# Designing a minibinder against an AIG2-like protein

The target is a gamma-glutamylcyclotransferase AIG2-like domain-containing protein from Chloroflexota, possibly just one domain of it.

Target sequence: MADQLPVFIYGTLLRGEPYHDRLAAVAAEIQDAVMPGAVLHNLGPFPMLRPGTGRVVGELVWLHSEVDEMALAELDTIEGVRRALYHRERRPVLLTGCGPLLEAWVYVGSEAIAEQYPVIPNGDWRQR

Starting binder, 64 residues: SREEKRALVRILRNLARKYGLEGAFRERIDRLQRLVERGASDEEVERVVAQIWNGIRAKAAAQQ

Computed backbone of the complex, before any changes:
Amino acid sequence: MADQLPVFIYGTLLRGEPYHDRLAAVAAEIQDAVMPGAVLHNLGPFPMLRPGTGRVVGELVWLHSEVDEMALAELDTIEGVRRALYHRERRPVLLTGCGPLLEAWVYVGSEAIAEQYPVIPNGDWRQR
Amino acid sequence: SREEKRALVRILRNLARKYGLEGAFRERIDRLQRLVERGASDEEVERVVAQIWNGIRAKAAAQQ
């Protein structure tokens, strides 16, 4: 069945960021969102999300429904050379404003790596 | 991008240092750095990053 979850993005794939065009090619819809219970670490050219006591500002992306498994595989490819440092998991996300809590895929980084890098205090990559 | 690839080299070196494995992985990480500076393909860089990452994790786990 077409039970596609949206994907929560928070870094270099965001609208206005360098790799957004790769995502735009496969995105059907993008909306602002916030992930509670998470913190964002600044690794320099890209961030890493971890569970934590903060909030992370980002976007929810619905991919074209025709290719659920291929869409996730394509996102893994888009992550590229840093892919090994992350894993995908399902986590709740709030649509910005007073929207509902939705389940979404998110790339979560390795704790051992992330803990060595500073937290972005406002949880917002674009305001880092 | 090359900036991203250089960051991966630094990340792996820092991770190796964290576990006291900098010496054990120095040659492999230096080789990765040279691949990045030569402009090696994303596929080759990704493969080597994964090998070093998995190697460090395995040795770190064995220290426990």

The target site combines loop residues, including Tyr19, Leu43, Pro45, Phe46, Val81 and Arg82, with helical stretches around Ala84 and Ile113. The binder faces it with helices 1 and 3. All structures and binding effects here are computed, not measured. Mutations always refer to the binder, and the parent sequence is the best design so far.

## Variant 1

Problem: Are Arg10→Lys, Leu15→Gly and Asp42→Glu together favourable or unfavourable for binding?

Solution: Unfavourable, by prediction. In helix 1, Gly15 loses leucine's packing on target Ala112 and Ile113, and may also weaken the helix. Position 10 has little contact to lose, and position 42 in helix 3 still meets target Val81, so glycine is the likeliest cause.

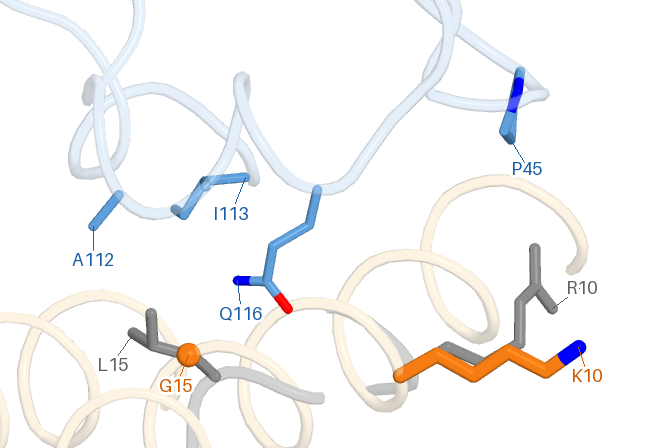
Leu15→Gly and Arg10→Lys near target Pro45, Ala112 and Ile113, with old side chains gray, new ones orange and target residues blue. Only one of the repeated predictions is pictured each time, with dashes for its possible hydrogen bonds; a bond that most other predictions lack is treated as absent in the text.

## Variant 2

Problem: Does combining Ile11→Val and Lys18→Ile enhance binding?

Solution: No, predicted binding falls sharply, and no reliable pose emerges. In the parent's helix 1, Ile11 rests on target Leu43, Phe46, Ile113 and Tyr117, while Lys18 forms a salt bridge with target Glu115. Shortening the first and removing the second's charge could both hurt.

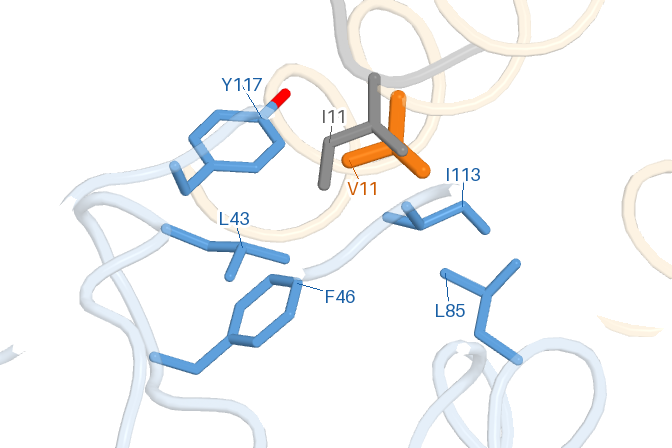
Ile11→Val beside target Leu43, Phe46, Ile113 and Tyr117.

## Variant 3

Problem: With Glu3→Asp and Tyr19→Phe, does the binder gain or lose affinity?

Solution: Neither; predicted affinity is about the same, and the parent stays. In helix 1, the shorter Asp3 only grazes target Pro45, while Phe19 turns a marginal contact with target Ala112 into packing. These changes may be minor or may cancel.

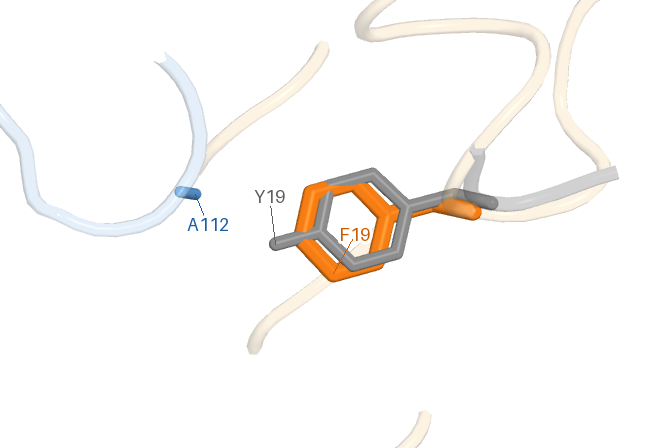
Binder Tyr19→Phe beside target Ala112.

## Variant 4

Problem: State whether Glu4→Arg with Ile11→Val is favourable or unfavourable.

Solution: Strongly unfavourable in the prediction, which cannot place the binder reliably. The parent's Glu4, in helix 1, hydrogen-bonds to target Tyr19 and forms a salt bridge with target Arg82. Arginine probably repels that partner, although valine may share the blame.

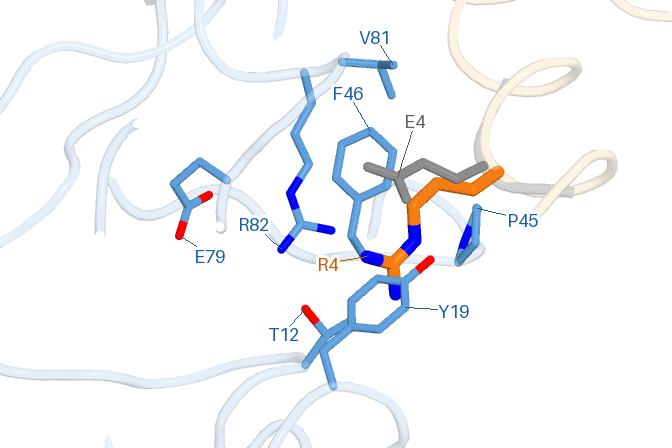
Glu4→Arg overlaid on the parent's pose, near target Tyr19, Phe46 and Arg82.

## Variant 5

Problem: Do Leu15→Ile, Tyr19→Phe and Asp42→Glu enhance binding?

Solution: Yes, predicted binding improves, and this becomes the parent sequence. Ile15 keeps target Ala112 and Ile113 as partners, Glu42 keeps target Val81, and Phe19 settles against target Ala112. That last contact also appears in the neutral variant 3, so the contacts do not clearly explain the gain.

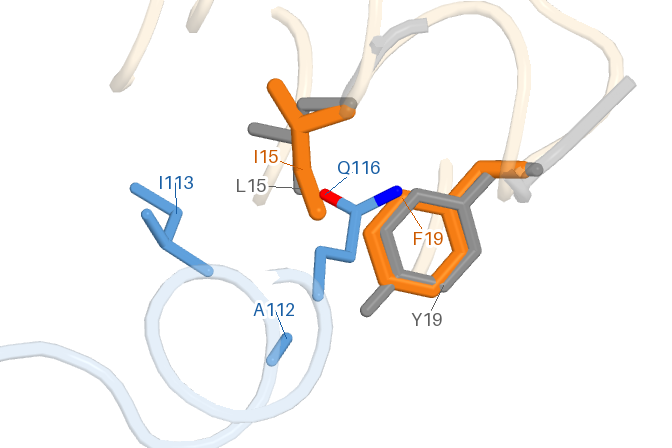
Leu15→Ile and Tyr19→Phe near target Ala112, Ile113 and Gln116.

## Variant 6

Problem: Does a variant with Ile11→Asn and Ala50→Leu gain or lose affinity?

Solution: It loses much of its predicted affinity, and its pose is uncertain. Asn11 puts a polar amide where isoleucine meets hydrophobic target residues, including Leu43, Phe46 and Ile113, which is probably costly. Ala50 in helix 3 only brushes target Ala84, but leucine might crowd it.

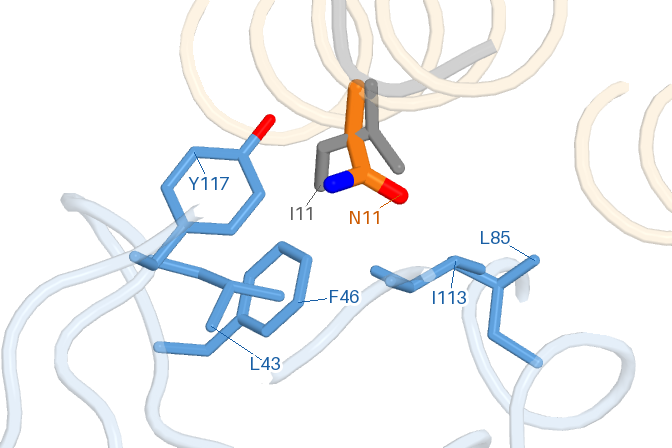
Ile11→Asn overlaid on the parent's pose, near target Leu43, Phe46 and Ile113.

## Variant 7

Problem: Are Ser1→Glu and Glu42→Asp favourable or unfavourable?

Solution: Favourable, as modelled, and both are carried forward. Residue 1, in the opening loop, keeps its backbone hydrogen bond to target Tyr19, and the restored Asp42 still lies against target Val81. These unchanged contacts leave the improvement unexplained.

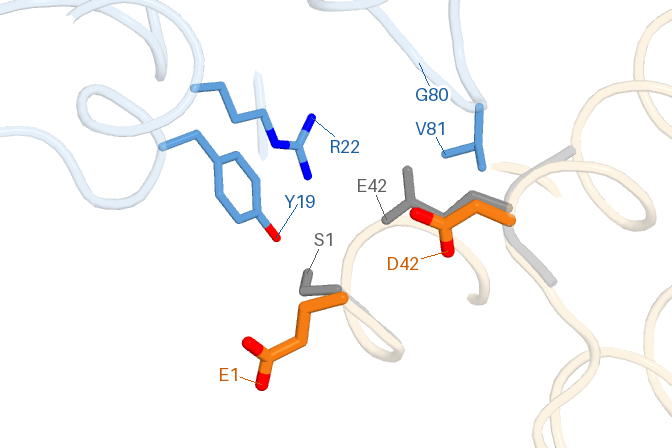
Glu42→Asp and Ser1→Glu near target Tyr19, Arg22, Gly80 and Val81.

## Variant 8

Problem: Do Arg10→Glu, Glu46→Phe and Ala50→Leu enhance binding?

Solution: No, computed binding is far weaker, with no dependable pose. The parent's Glu46, in helix 3, touches target Gly80 and Val81 and makes a salt bridge to Arg83 that phenylalanine cannot form. Binder Arg10 has no stable contact to lose, while Leu50, shared with variant 6, remains another suspect.

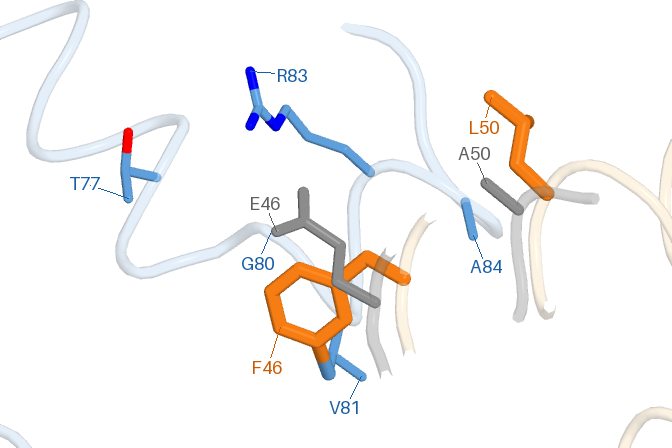
Glu46→Phe and Ala50→Leu near target Gly80, Val81, Arg83 and Ala84.

## Variant 9

Problem: Is affinity gained or lost with Leu8→Gln and Ile15→Arg?

Solution: Predicted affinity drops steeply, and the binder's placement becomes doubtful. In the parent's helix 1, Leu8 lies against target Phe46, Val81, Arg82 and Leu85, and Ile15 covers target Ala112 and Ile113. Polar or charged replacements probably suit these largely nonpolar patches poorly.

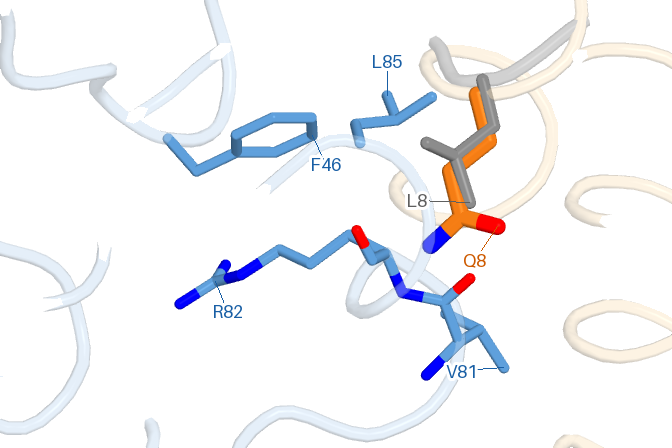
Leu8→Gln overlaid on the parent's pose, near target Phe46, Val81, Arg82 and Leu85.

## Variant 10

Problem: State whether Ile11→Val with Phe19→Leu is favourable or unfavourable.

Solution: It is predicted to be very unfavourable. Val11, one carbon smaller, touches target Ile113 and Tyr117 but no longer reaches Leu43 or Phe46. Leu19 loses steady contact with target Ala112. Reduced packing at either position could explain the loss.

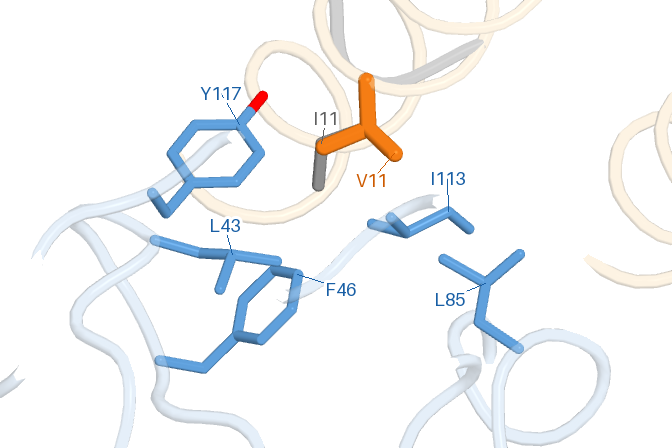
Ile11→Val among target Leu43, Phe46, Ile113 and Tyr117.

## Variant 11

Problem: Does combining Ile15→Leu and Trp53→Tyr enhance binding?

Solution: Yes, modelled binding improves, giving a new parent sequence. In helix 3, Tyr53 retains tryptophan's packing on target Ala84, Leu85, Ser110 and Ile113, but hydrogen-bonds to Ser110 instead of the Ala84 backbone. The restored Leu15 keeps the same partners. The new bond may help, though neither mutation is tested alone.

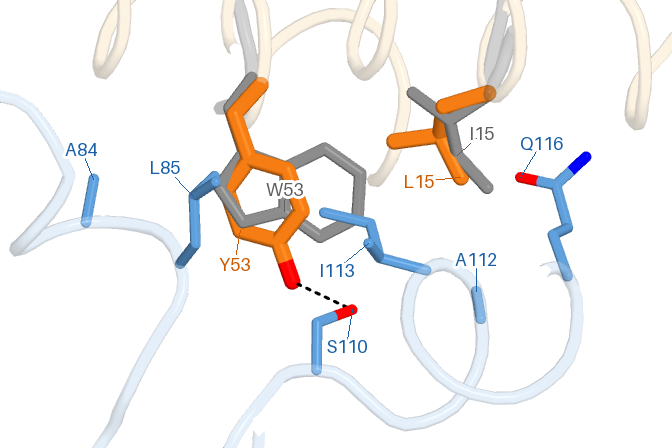
Trp53→Tyr and Ile15→Leu near target Ala84, Leu85, Ser110, Ala112 and Ile113.

## Variant 12

Problem: With Asn14→His, Lys18→Ile and Tyr53→Phe, does the binder gain or lose affinity?

Solution: A large loss is predicted, without a trustworthy pose. Phe53 lacks the hydroxyl for target Ser110, and Ile18 lacks the charge for target Glu115. In helix 1, His14 may disturb asparagine's hydrogen bonds with target Gln116 and Tyr117. The three effects cannot be separated.

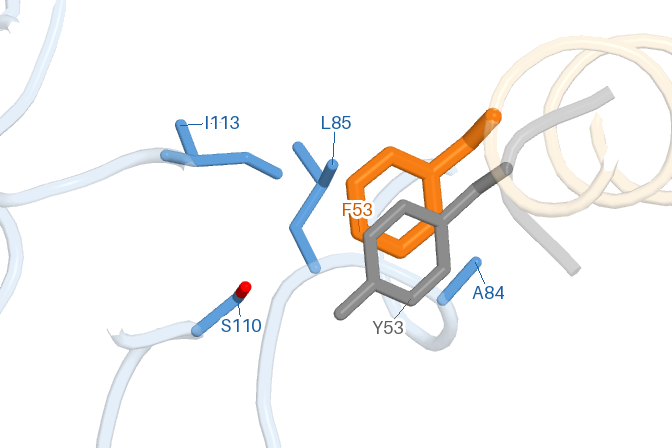
Tyr53→Phe beside target Ala84, Leu85, Ser110 and Ile113.

## Variant 13

Problem: Are Glu4→Asn and Leu15→Ser favourable or unfavourable?

Solution: Highly unfavourable in the model, which leaves the complex unresolved. Neutral Asn4 cannot form the salt bridge with target Arg82, and small, polar Ser15 probably covers target Ala112 and Ile113 poorly.

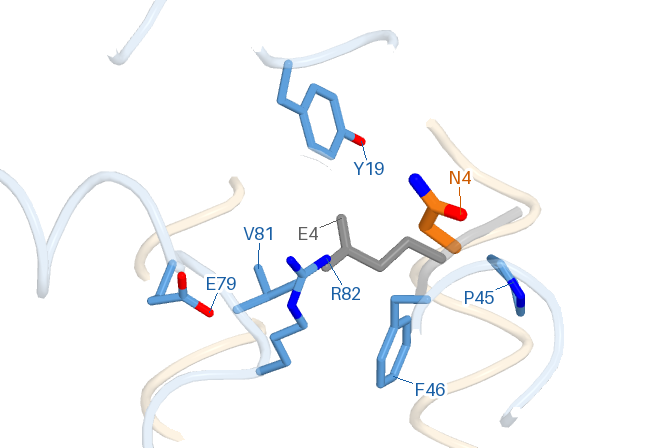
Glu4→Asn overlaid on the parent's pose, near target Tyr19, Phe46 and Arg82.

## Variant 14

Problem: Do Glu4→His and Leu15→His enhance binding?

Solution: No, they greatly reduce predicted binding. His4 hydrogen-bonds to target Arg82 and the Pro45 backbone, but loses the salt bridge and the hydrogen bond to target Tyr19. His15 still meets target Ala112 and Ile113, though with a more polar ring. This suggests that contact alone cannot replace matching chemistry.

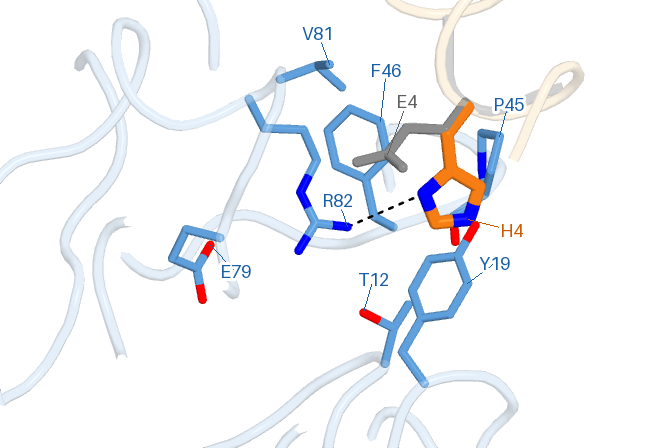
Glu4→His near target Thr12, Tyr19, Pro45, Phe46 and Arg82.

## Variant 15

Problem: Is affinity gained or lost with Glu4→Gly and Leu15→Met?

Solution: Much of the computed affinity is lost, and no convincing pose remains. Gly4 removes the side chain that engages target Tyr19, Phe46, Val81 and Arg82. Met15 stays hydrophobic, so glycine seems the likelier cause.

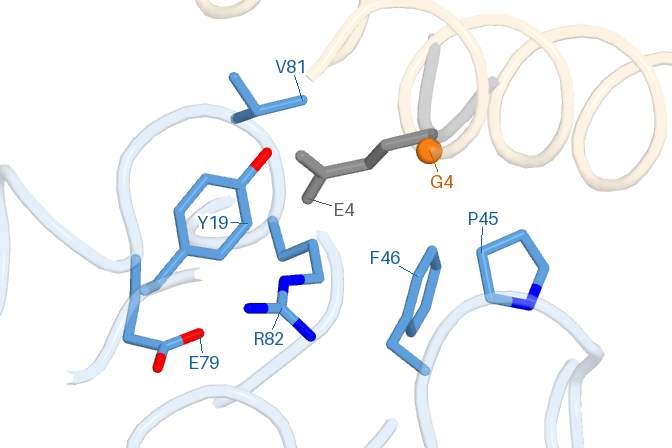
Glu4→Gly near target Tyr19, Phe46, Val81 and Arg82.

## Variant 16

Problem: State whether Glu4→Met with Asp42→Ile is favourable or unfavourable.

Solution: Unfavourable, as predicted. Met4 lies against target Tyr19, Phe46, Val81 and Arg82 without glutamate's hydrogen bond or salt bridge, while Ile42 keeps target Val81. Preserved packing may explain why this loss is milder than in the other position 4 variants, although their accompanying mutations differ.

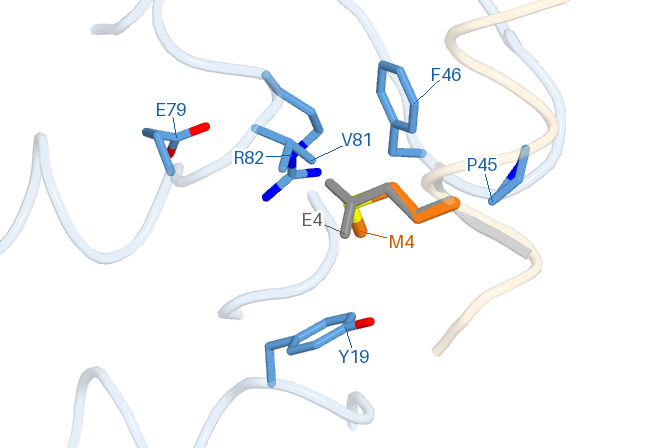
Glu4→Met beside target Tyr19, Phe46, Val81 and Arg82.

## Variant 17

Problem: Do Lys18→Leu, Asp42→Glu and Glu46→Arg enhance binding?

Solution: No, expected binding is far weaker, and the pose is unreliable. Leu18 cannot pair with target Glu115, and Arg46 may be repelled by target Arg83. Glu42 also occurs in the improved variant 5, making it less suspect.

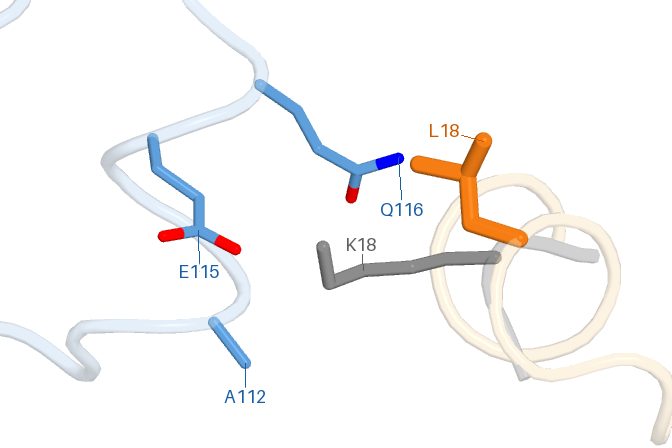
Lys18→Leu overlaid on the parent's pose, near target Ala112, Glu115 and Gln116.

## What does this target want from a binder?

Variant 11 is the best overall, predicted to bind far better than the start and with a confident interface. Its net mutations are Ser1→Glu, Tyr19→Phe and Trp53→Tyr.

Final sequence: EREEKRALVRILRNLARKFGLEGAFRERIDRLQRLVERGASDEEVERVVAQIYNGIRAKAAAQQ

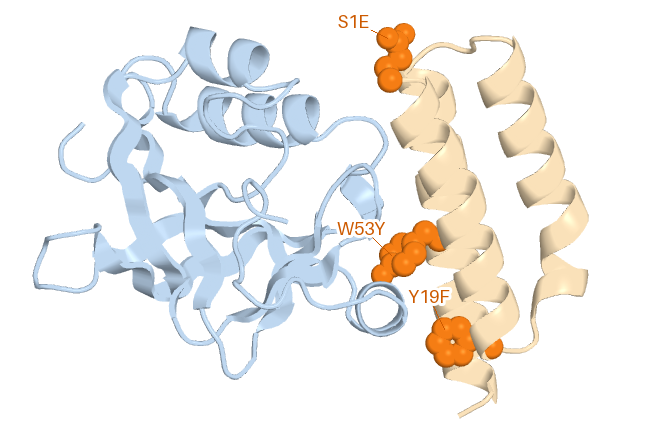
The final complex, with the target pale blue, the binder pale orange and side chains that differ from the start as orange spheres.

Every variant combines mutations, so preferences at single positions are inferences. The predictions favour a hydrophobic face on binder helix 1: Leu8 against target Phe46 and Val81, Ile11 against target Leu43, Phe46 and Ile113, and leucine or isoleucine at 15, with Phe19, against target Ala112. Complementary charges flank that face, with Glu4 meeting target Arg82 and Lys18 meeting target Glu115, while binder Asn14 supplies hydrogen bonds.

On helix 3, they favour Tyr53, which both packs and hydrogen-bonds to target Ser110, and retain Val45, Glu46 and an acidic residue at 42 around target Val81. They argue against shrinking the hydrophobic side chains or making them polar, removing or reversing the charges at 4, 18 and 46, and possibly adding bulk at 50.